Reshaping a minibinder against aspartate kinase

The target is aspartate kinase from Actinophytocola, possibly just one domain of it.

Target sequence: MHASSTAAKITVTGVPDHATAAVLRVVAEQGVVPGMVSRNPAGPVAVAFTVDRSAGPVVLAALGAARDRIGFRTVDLDDNVAVVMLTGAGLRADPVVPATFCEVLAREGVRLGLVSFDNARISATCGGHEAEATVRALREVFEVGRGVPTSRGWWRPSATIGR

Starting minibinder: QKLFSDEAIAKAEKELKEFAKNGSKALADLFAFLIDVLKNMGAPKTNFEIPDKDYDEKTQKEIEKMIKEYKKLVKKYKK

This is the structural model for those sequences.
């Protein structure tokens, strides 16, 4: 179990409906593999993702240079994020788990950034300075079993540690 | 196998929607995420984002309230 403050979050707003792939192609052209790629469910398209913190400036610059060609409105970099995650088996069988994850983050005062959810993992971004306390709070709920009626030792919180 | 009937999901969606009705974008995004969880049972198709500028202490409290109501509805409508 570990925490990391070495991730960066990039947010691209006002992306034309057909242009998400162009944004991601610019990222790939930098030799960068984005994580937690998301787009907002409603409203003007915003595309967000994580990269290694060291890659943040080069991706920001490349997207800035492509802005007029792609037609998005803004690109922003947050260079001090961590990714906290809950991993384990049986995630898809328990609809309370993702809600409890978000509840713990909100209770800790963590601004809910990107949240992604699949069969083996739920992840969220938080500020880099929040990662250790956030993982500790998740462990109290998910590893010790406090306040989580269905998650008995199946889930292990962690955070991505950068290089 | 579904844990919830389509009718139960529709009722839960309607009740949760009231929490998001006049809320921030963050609350609307969370609502959509939670409904996707119910409909797809652990294989949701949507990641979501809550931008920092739309997230404040009032929104944080509303998120907590929606999550508490979601948990009640899960227990109430589970078959």

All the structures and effects described here are model predictions, and none has been checked by experiment.

What happens if the binder's Phe48, a loop residue that packs against the target's Val115 and shares a backbone hydrogen bond with it, changes to Tyr? Predicted affinity is lower. Tyr48 keeps the hydrogen bond, but its side chain leaves Val115 for the target's Pro41. The added hydroxyl may suit this nonpolar spot poorly.

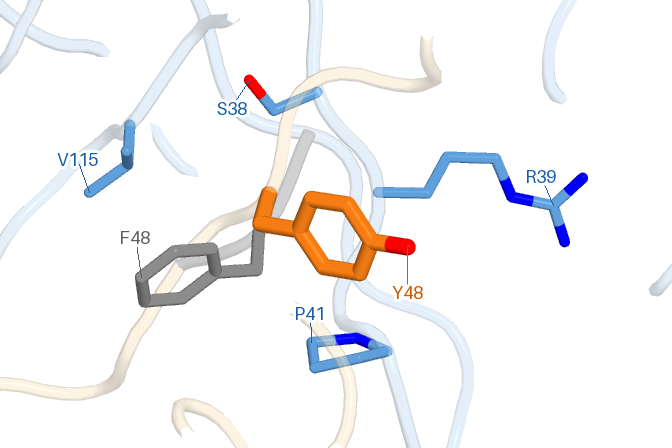
Phe48 to Tyr, with the old side chain in gray, the new one in orange, and the target's Ser38, Arg39, Pro41 and Val115 in blue. Only one of the repeated predictions is pictured each time, with dashes for its possible hydrogen bonds; the text follows the consensus of the predictions, so the two can differ.

What if Phe48 to Tyr is paired with Tyr55 to Met, replacing a binder loop residue that lies against the target's Arg111 and hydrogen bonds to the backbone of its Val110? The pair is predicted to be neutral, and the starting design remains the incumbent. Tyr48 again loses the Val115 packing, while Met55 settles on the target's Ala106. Methionine may be offsetting the cost of Tyr48.

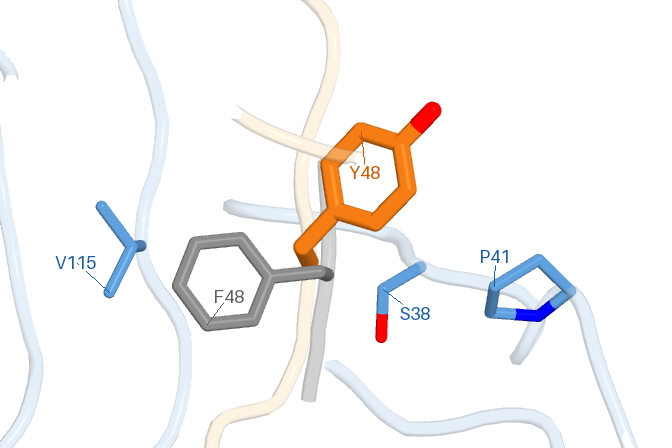
Phe48 to Tyr in the double mutant, with the target's Ser38, Pro41 and Val115.

The binder's Asp52 forms a salt bridge from its loop to the target's Arg111, but also sits near the like-charged Asp78 of the target. How does Asp52 to Glu fare? Predicted affinity is essentially unchanged, so the incumbent stays. Glu52 keeps the bridge and avoids the close approach to Asp78, suggesting that either acid will do.

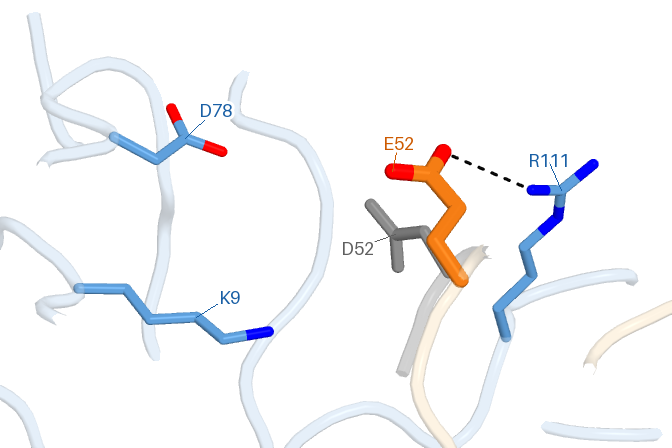
Asp52 to Glu, with the target's Lys9, Asp78 and Arg111.

What about Glu49 to Ile together with Lys71 to Glu? In the binder, Glu49 only grazes the target around Thr11, Ala48 and Leu114, while Lys71 in helix 3 packs on the target's Val96, hydrogen bonds to Thr100 and pairs with Glu103. The mutant is a poorer predicted binder and cannot be placed reliably. Turning a salt bridge into two facing acids is a plausible cause, though the substitutions cannot be separated.

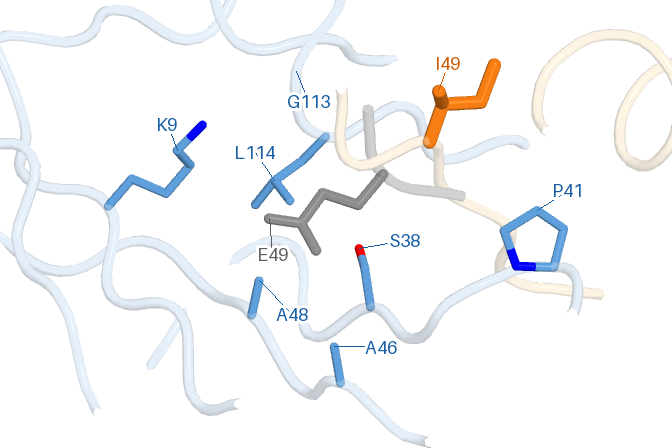
Glu49 to Ile, with target residues including Lys9, Ala48 and Leu114.

The binder's Val37, in helix 2, rests on the target's Pro95, Pro98 and Phe117, and its Tyr55 meets the target's Val110 and Arg111. What comes of Val37 to Ile with Tyr55 to Phe? The result is a predicted loss. Ile37 holds the prolines but loses Phe117, and Phe55 packs on Val110 and Arg111 without the hydrogen bond. Either change could be responsible.

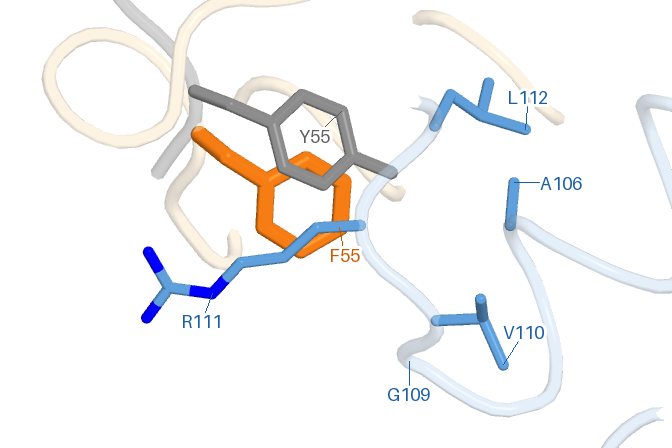
Tyr55 to Phe, with target residues including Val110, Arg111 and Leu112.

How does Phe48 to Val do, putting a small branched side chain where the binder's ring meets the target's Val115? It is predicted to be deleterious. The backbone hydrogen bond survives, as it does with tyrosine, and again the side-chain packing goes. Valine is nonpolar but probably too short to reach.

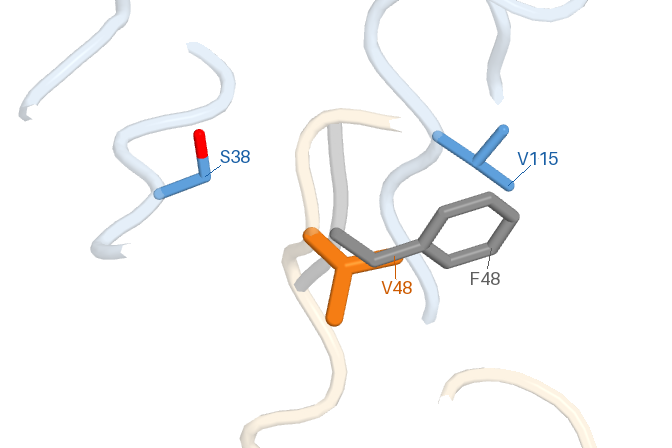
Phe48 to Val, with the target's Ser38 and Val115.

What follows from Glu49 to Phe with Gln60 to Glu? The binder's Glu49 makes only glancing contact from its loop, and Gln60, in helix 3, packs on the target's Ala106 and hydrogen bonds to its backbone. Predicted affinity is far higher, and this mutant becomes the incumbent, with both substitutions carried forward.

Phe49 spreads across the target's Thr11, Ser38, Arg39, Asn40, Ala46, Ala48 and Leu114. Glu60 stays on Ala106 without the hydrogen bond, and the binder's Asn47 gains one to the target's Ser116. A broad ring covering small and nonpolar strand residues is an appealing explanation, but neither substitution is tried alone.

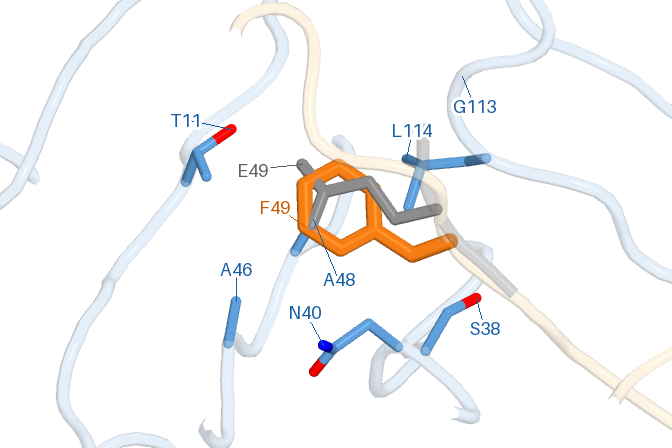
Glu49 to Phe, with target residues including Thr11, Ser38, Asn40, Ala46, Ala48 and Leu114.

In helix 3, the binder's Ile67 packs on Ala99, Cys102 and Glu103 of a target helix. What does Ile67 to Leu do? The mutant scores below the incumbent in predicted affinity. Leu67 touches the same residues, but the binder's Leu34 loses the target's Ala99, and its Glu60 and Ile63 lose Ala106. The different branching may shift how the helices sit together.

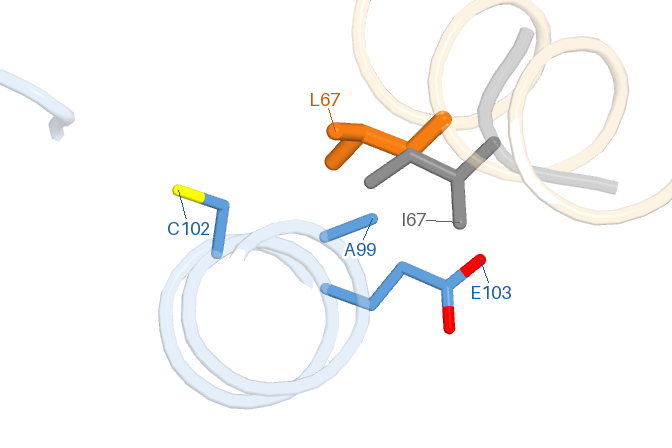
Ile67 to Leu, with the target's Ala99, Cys102 and Glu103.

What if Ile67 to Glu is combined with Leu34 to Val, changing both the binder's Ile67 and a helix 2 residue that shares the target's Ala99 with it? The predicted loss is large, with no dependable bound arrangement. An acid beside the target's Glu103 could be repelled, and valine could fall short of Ala99, but their shares are unknown.

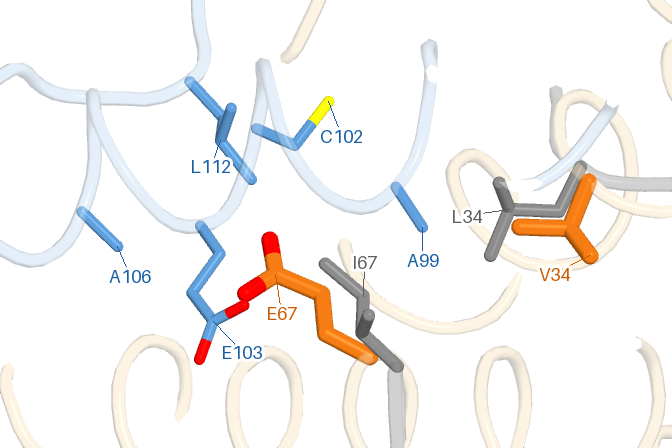
Ile67 to Glu and Leu34 to Val, with target residues including Ala99, Cys102 and Glu103.

And Ile67 to His on its own, against the same Ala99, Cys102 and Glu103 of the target? This is predicted to be strongly deleterious, and the binder's position is uncertain. A flat, polar ring is probably a poor substitute for a compact hydrocarbon between helices.

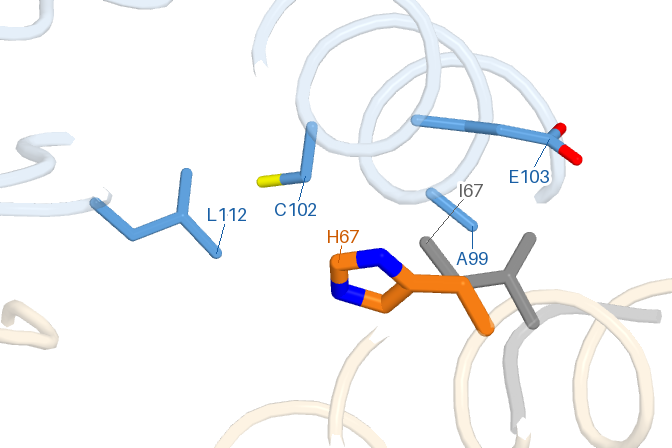
Ile67 to His, with the target's Ala99, Cys102, Glu103 and Leu112.

The binder's Met41, in the loop after helix 2, lies on the target's Ala93 and Pro95. What is the effect of Met41 to Glu? It is predicted to be beneficial, and Glu41 joins Phe49 and Glu60 in the new incumbent.

Glu41 only skims the target loop from Arg92 to Pro95. Elsewhere, the binder's Ala43 gains contact with Arg92, its Asp29 with Ala42 and its Phe33 with Cys102, while some other packing is lost. An acid may be comfortable near Arg92, but no salt bridge appears, and the contacts do not clearly explain the gain.

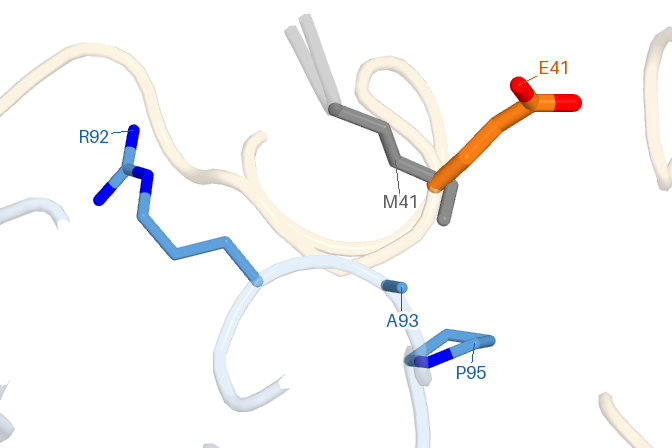
Met41 to Glu, with the target's Arg92, Ala93 and Pro95.

How do Ile63 to Ser and Tyr70 to Lys fare together? In the binder's helix 3, Ile63 packs on the target's Ala106 and Leu112, and Tyr70 covers its Pro95 and Ala99, hydrogen bonding to the Pro95 backbone. The mutant is a much poorer predicted binder, with no convincing placement. Both substitutions remove nonpolar surface from the same helix face, which likely matters, though neither can be singled out.

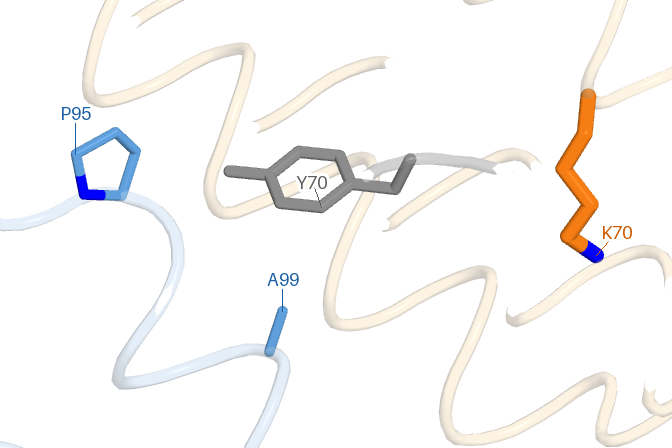
Tyr70 to Lys, with the mutant laid onto the earlier design's pose beside the target's Pro95 and Ala99.

The target's Glu103 borders the binder's Ile67, along with Ala99 and Cys102, so what does Ile67 to Lys bring? Predicted affinity is far lower. Lys67 does form a salt bridge with Glu103 and reaches the target's Val96 and Thr100, but it gives up Cys102. Across the aisle from helix 3, the binder's Asp29 and Ala32 lose the target's Ala42 and Pro41. A charge pair apparently cannot replace the fit of isoleucine.

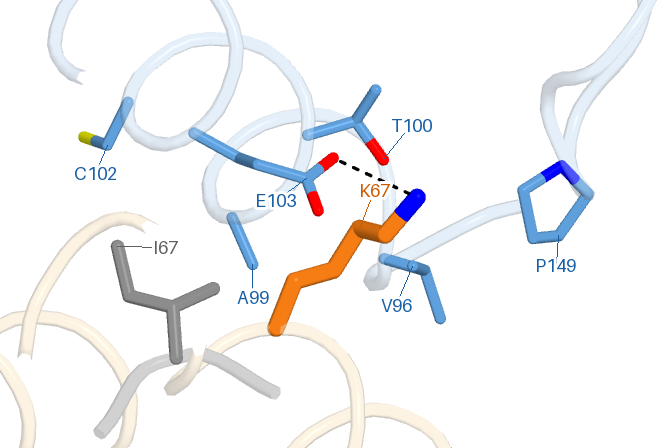
Ile67 to Lys, with target residues including Val96, Ala99, Thr100, Cys102 and Glu103.

In the incumbent, the binder's Phe48 now nestles among the target's Pro41, Cys102, Leu112 and Val115. How does Phe48 to Tyr behave in this setting? It brings a large predicted loss. Tyr48 retains only the Pro41 packing and the backbone bond to Val115. With the ring more enclosed by nonpolar residues, a hydroxyl may be harder still to accommodate.

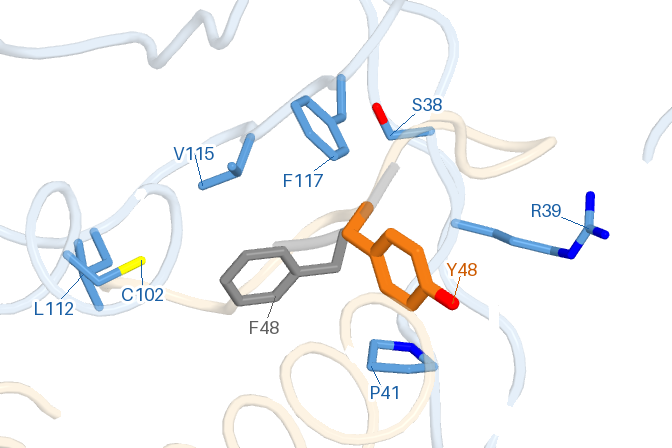
Phe48 to Tyr, with target residues including Pro41, Cys102, Leu112 and Val115.

What about Leu30 to Phe with Val37 to Asp, both in the binder's helix 2? Leu30 just brushes the target's Leu112, and Val37 sits on its Pro95 and Pro98. The pair is predicted to be deleterious. Phe30 reaches the target's Cys102 and Leu112, while Asp37 leaves the prolines to touch Phe117 and form a salt bridge with Arg92. Lost proline packing may outweigh these additions, although the larger ring could also be at fault.

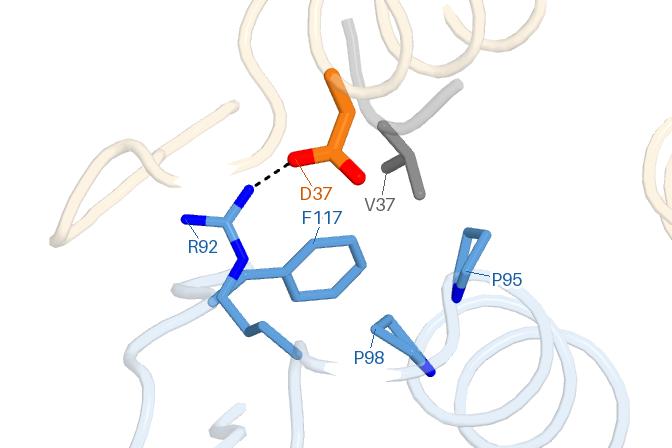
Val37 to Asp, with the target's Arg92, Pro95, Pro98 and Phe117.

The binder's Leu34 packs on the target's Ala99. What happens with Leu34 to Arg alone? The mutant scores far below the incumbent in predicted affinity, and no trustworthy complex emerges. A long, charged side chain probably has neither room nor a partner here, and it might also disturb the binder's own helix packing.

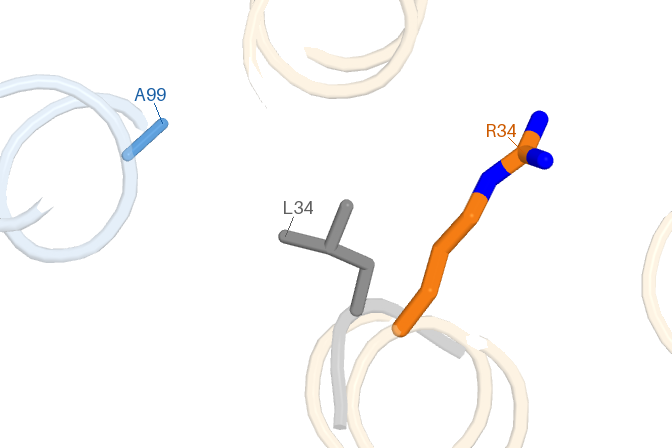
Leu34 to Arg, with the target's Ala99.

What does Gly42 to Met do at a binder loop position that barely meets the target between Leu91 and Pro98? Predicted affinity is lower. Met42 packs on the target's Arg92 and Phe117 and makes a backbone hydrogen bond to Arg92, but the binder's Asp29, Phe33 and Ala43 lose the packing they gained with Glu41. The loop may rely on the small size or flexibility of glycine.

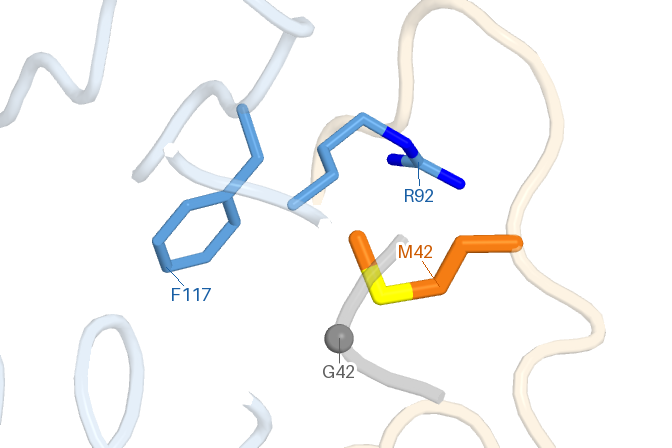
Gly42 to Met, with the old binder laid onto the new pose beside the target's Arg92 and Phe117.

The binder's Tyr55 lies against the target's Arg111 and now hydrogen bonds to the backbone of its Leu112. How does Tyr55 to Glu turn out? The predicted loss is large. Glu55 touches and hydrogen bonds to both residues but forms no salt bridge, and the binder's Asp52 loses its own bridge to Arg111. Since methionine seems tolerated here, the trouble may be the added charge more than the missing ring.

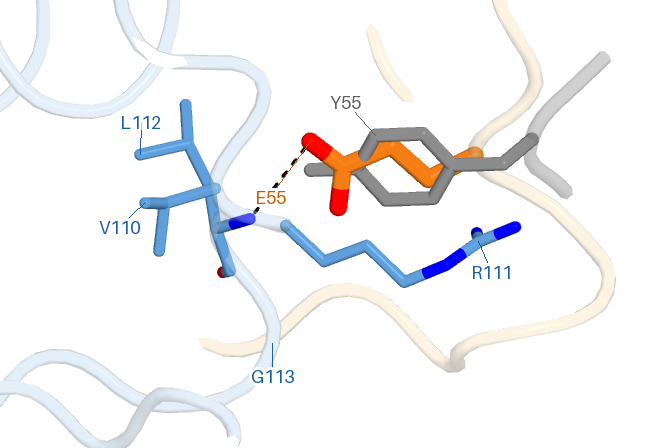
Tyr55 to Glu, with the target's Val110, Arg111, Leu112 and Gly113.

The best design overall carries Met41 to Glu, Glu49 to Phe and Gln60 to Glu. It is a far better predicted binder than the starting design, and its interface is modelled with confidence.

Final sequence: QKLFSDEAIAKAEKELKEFAKNGSKALADLFAFLIDVLKNEGAPKTNFFIPDKDYDEKTEKEIEKMIKEYKKLVKKYKK

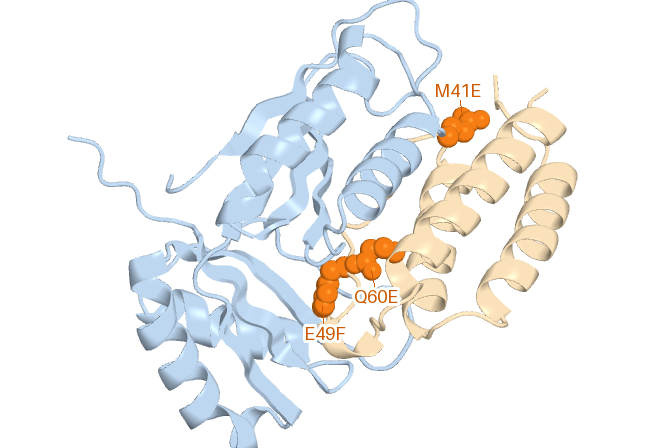
The final complex, with the target in pale blue, the binder in pale orange and the side chains that differ from the start as orange spheres.

For this target, the predictions favor a binder loop that hydrogen bonds to the backbone at Leu112 and Val115 and presents two neighboring rings. The binder's Phe48 fills the nonpolar site by the target's Cys102, Leu112 and Val115 better than tyrosine or valine does. Its Phe49 covers the surface around the target's Thr11, Ala46 and Ala48, though the credit is shared with Glu60.

Along the target's surface from Pro95 to Ala106, the predictions favor closely fitted nonpolar side chains, above all the binder's Ile67 and Leu34. Its Val37, Ile63 and Tyr70 also look worth keeping, on evidence from double mutants only. Charge seems to belong at the edges, where the binder's Asp52 (or glutamate), Glu64 and Lys71 pair with the target's Arg111, Arg107 and Glu103. In the binder's loop near the target's Arg92, glutamate at 41 and glycine at 42 are preferred to methionine.

The changes to avoid are charged residues at binder positions 34 and 67, an acid at 55, a hydroxyl on the ring at 48, and even a modest change of shape at 67. Mutants that trade nonpolar packing for a new salt bridge are poorer predicted binders here.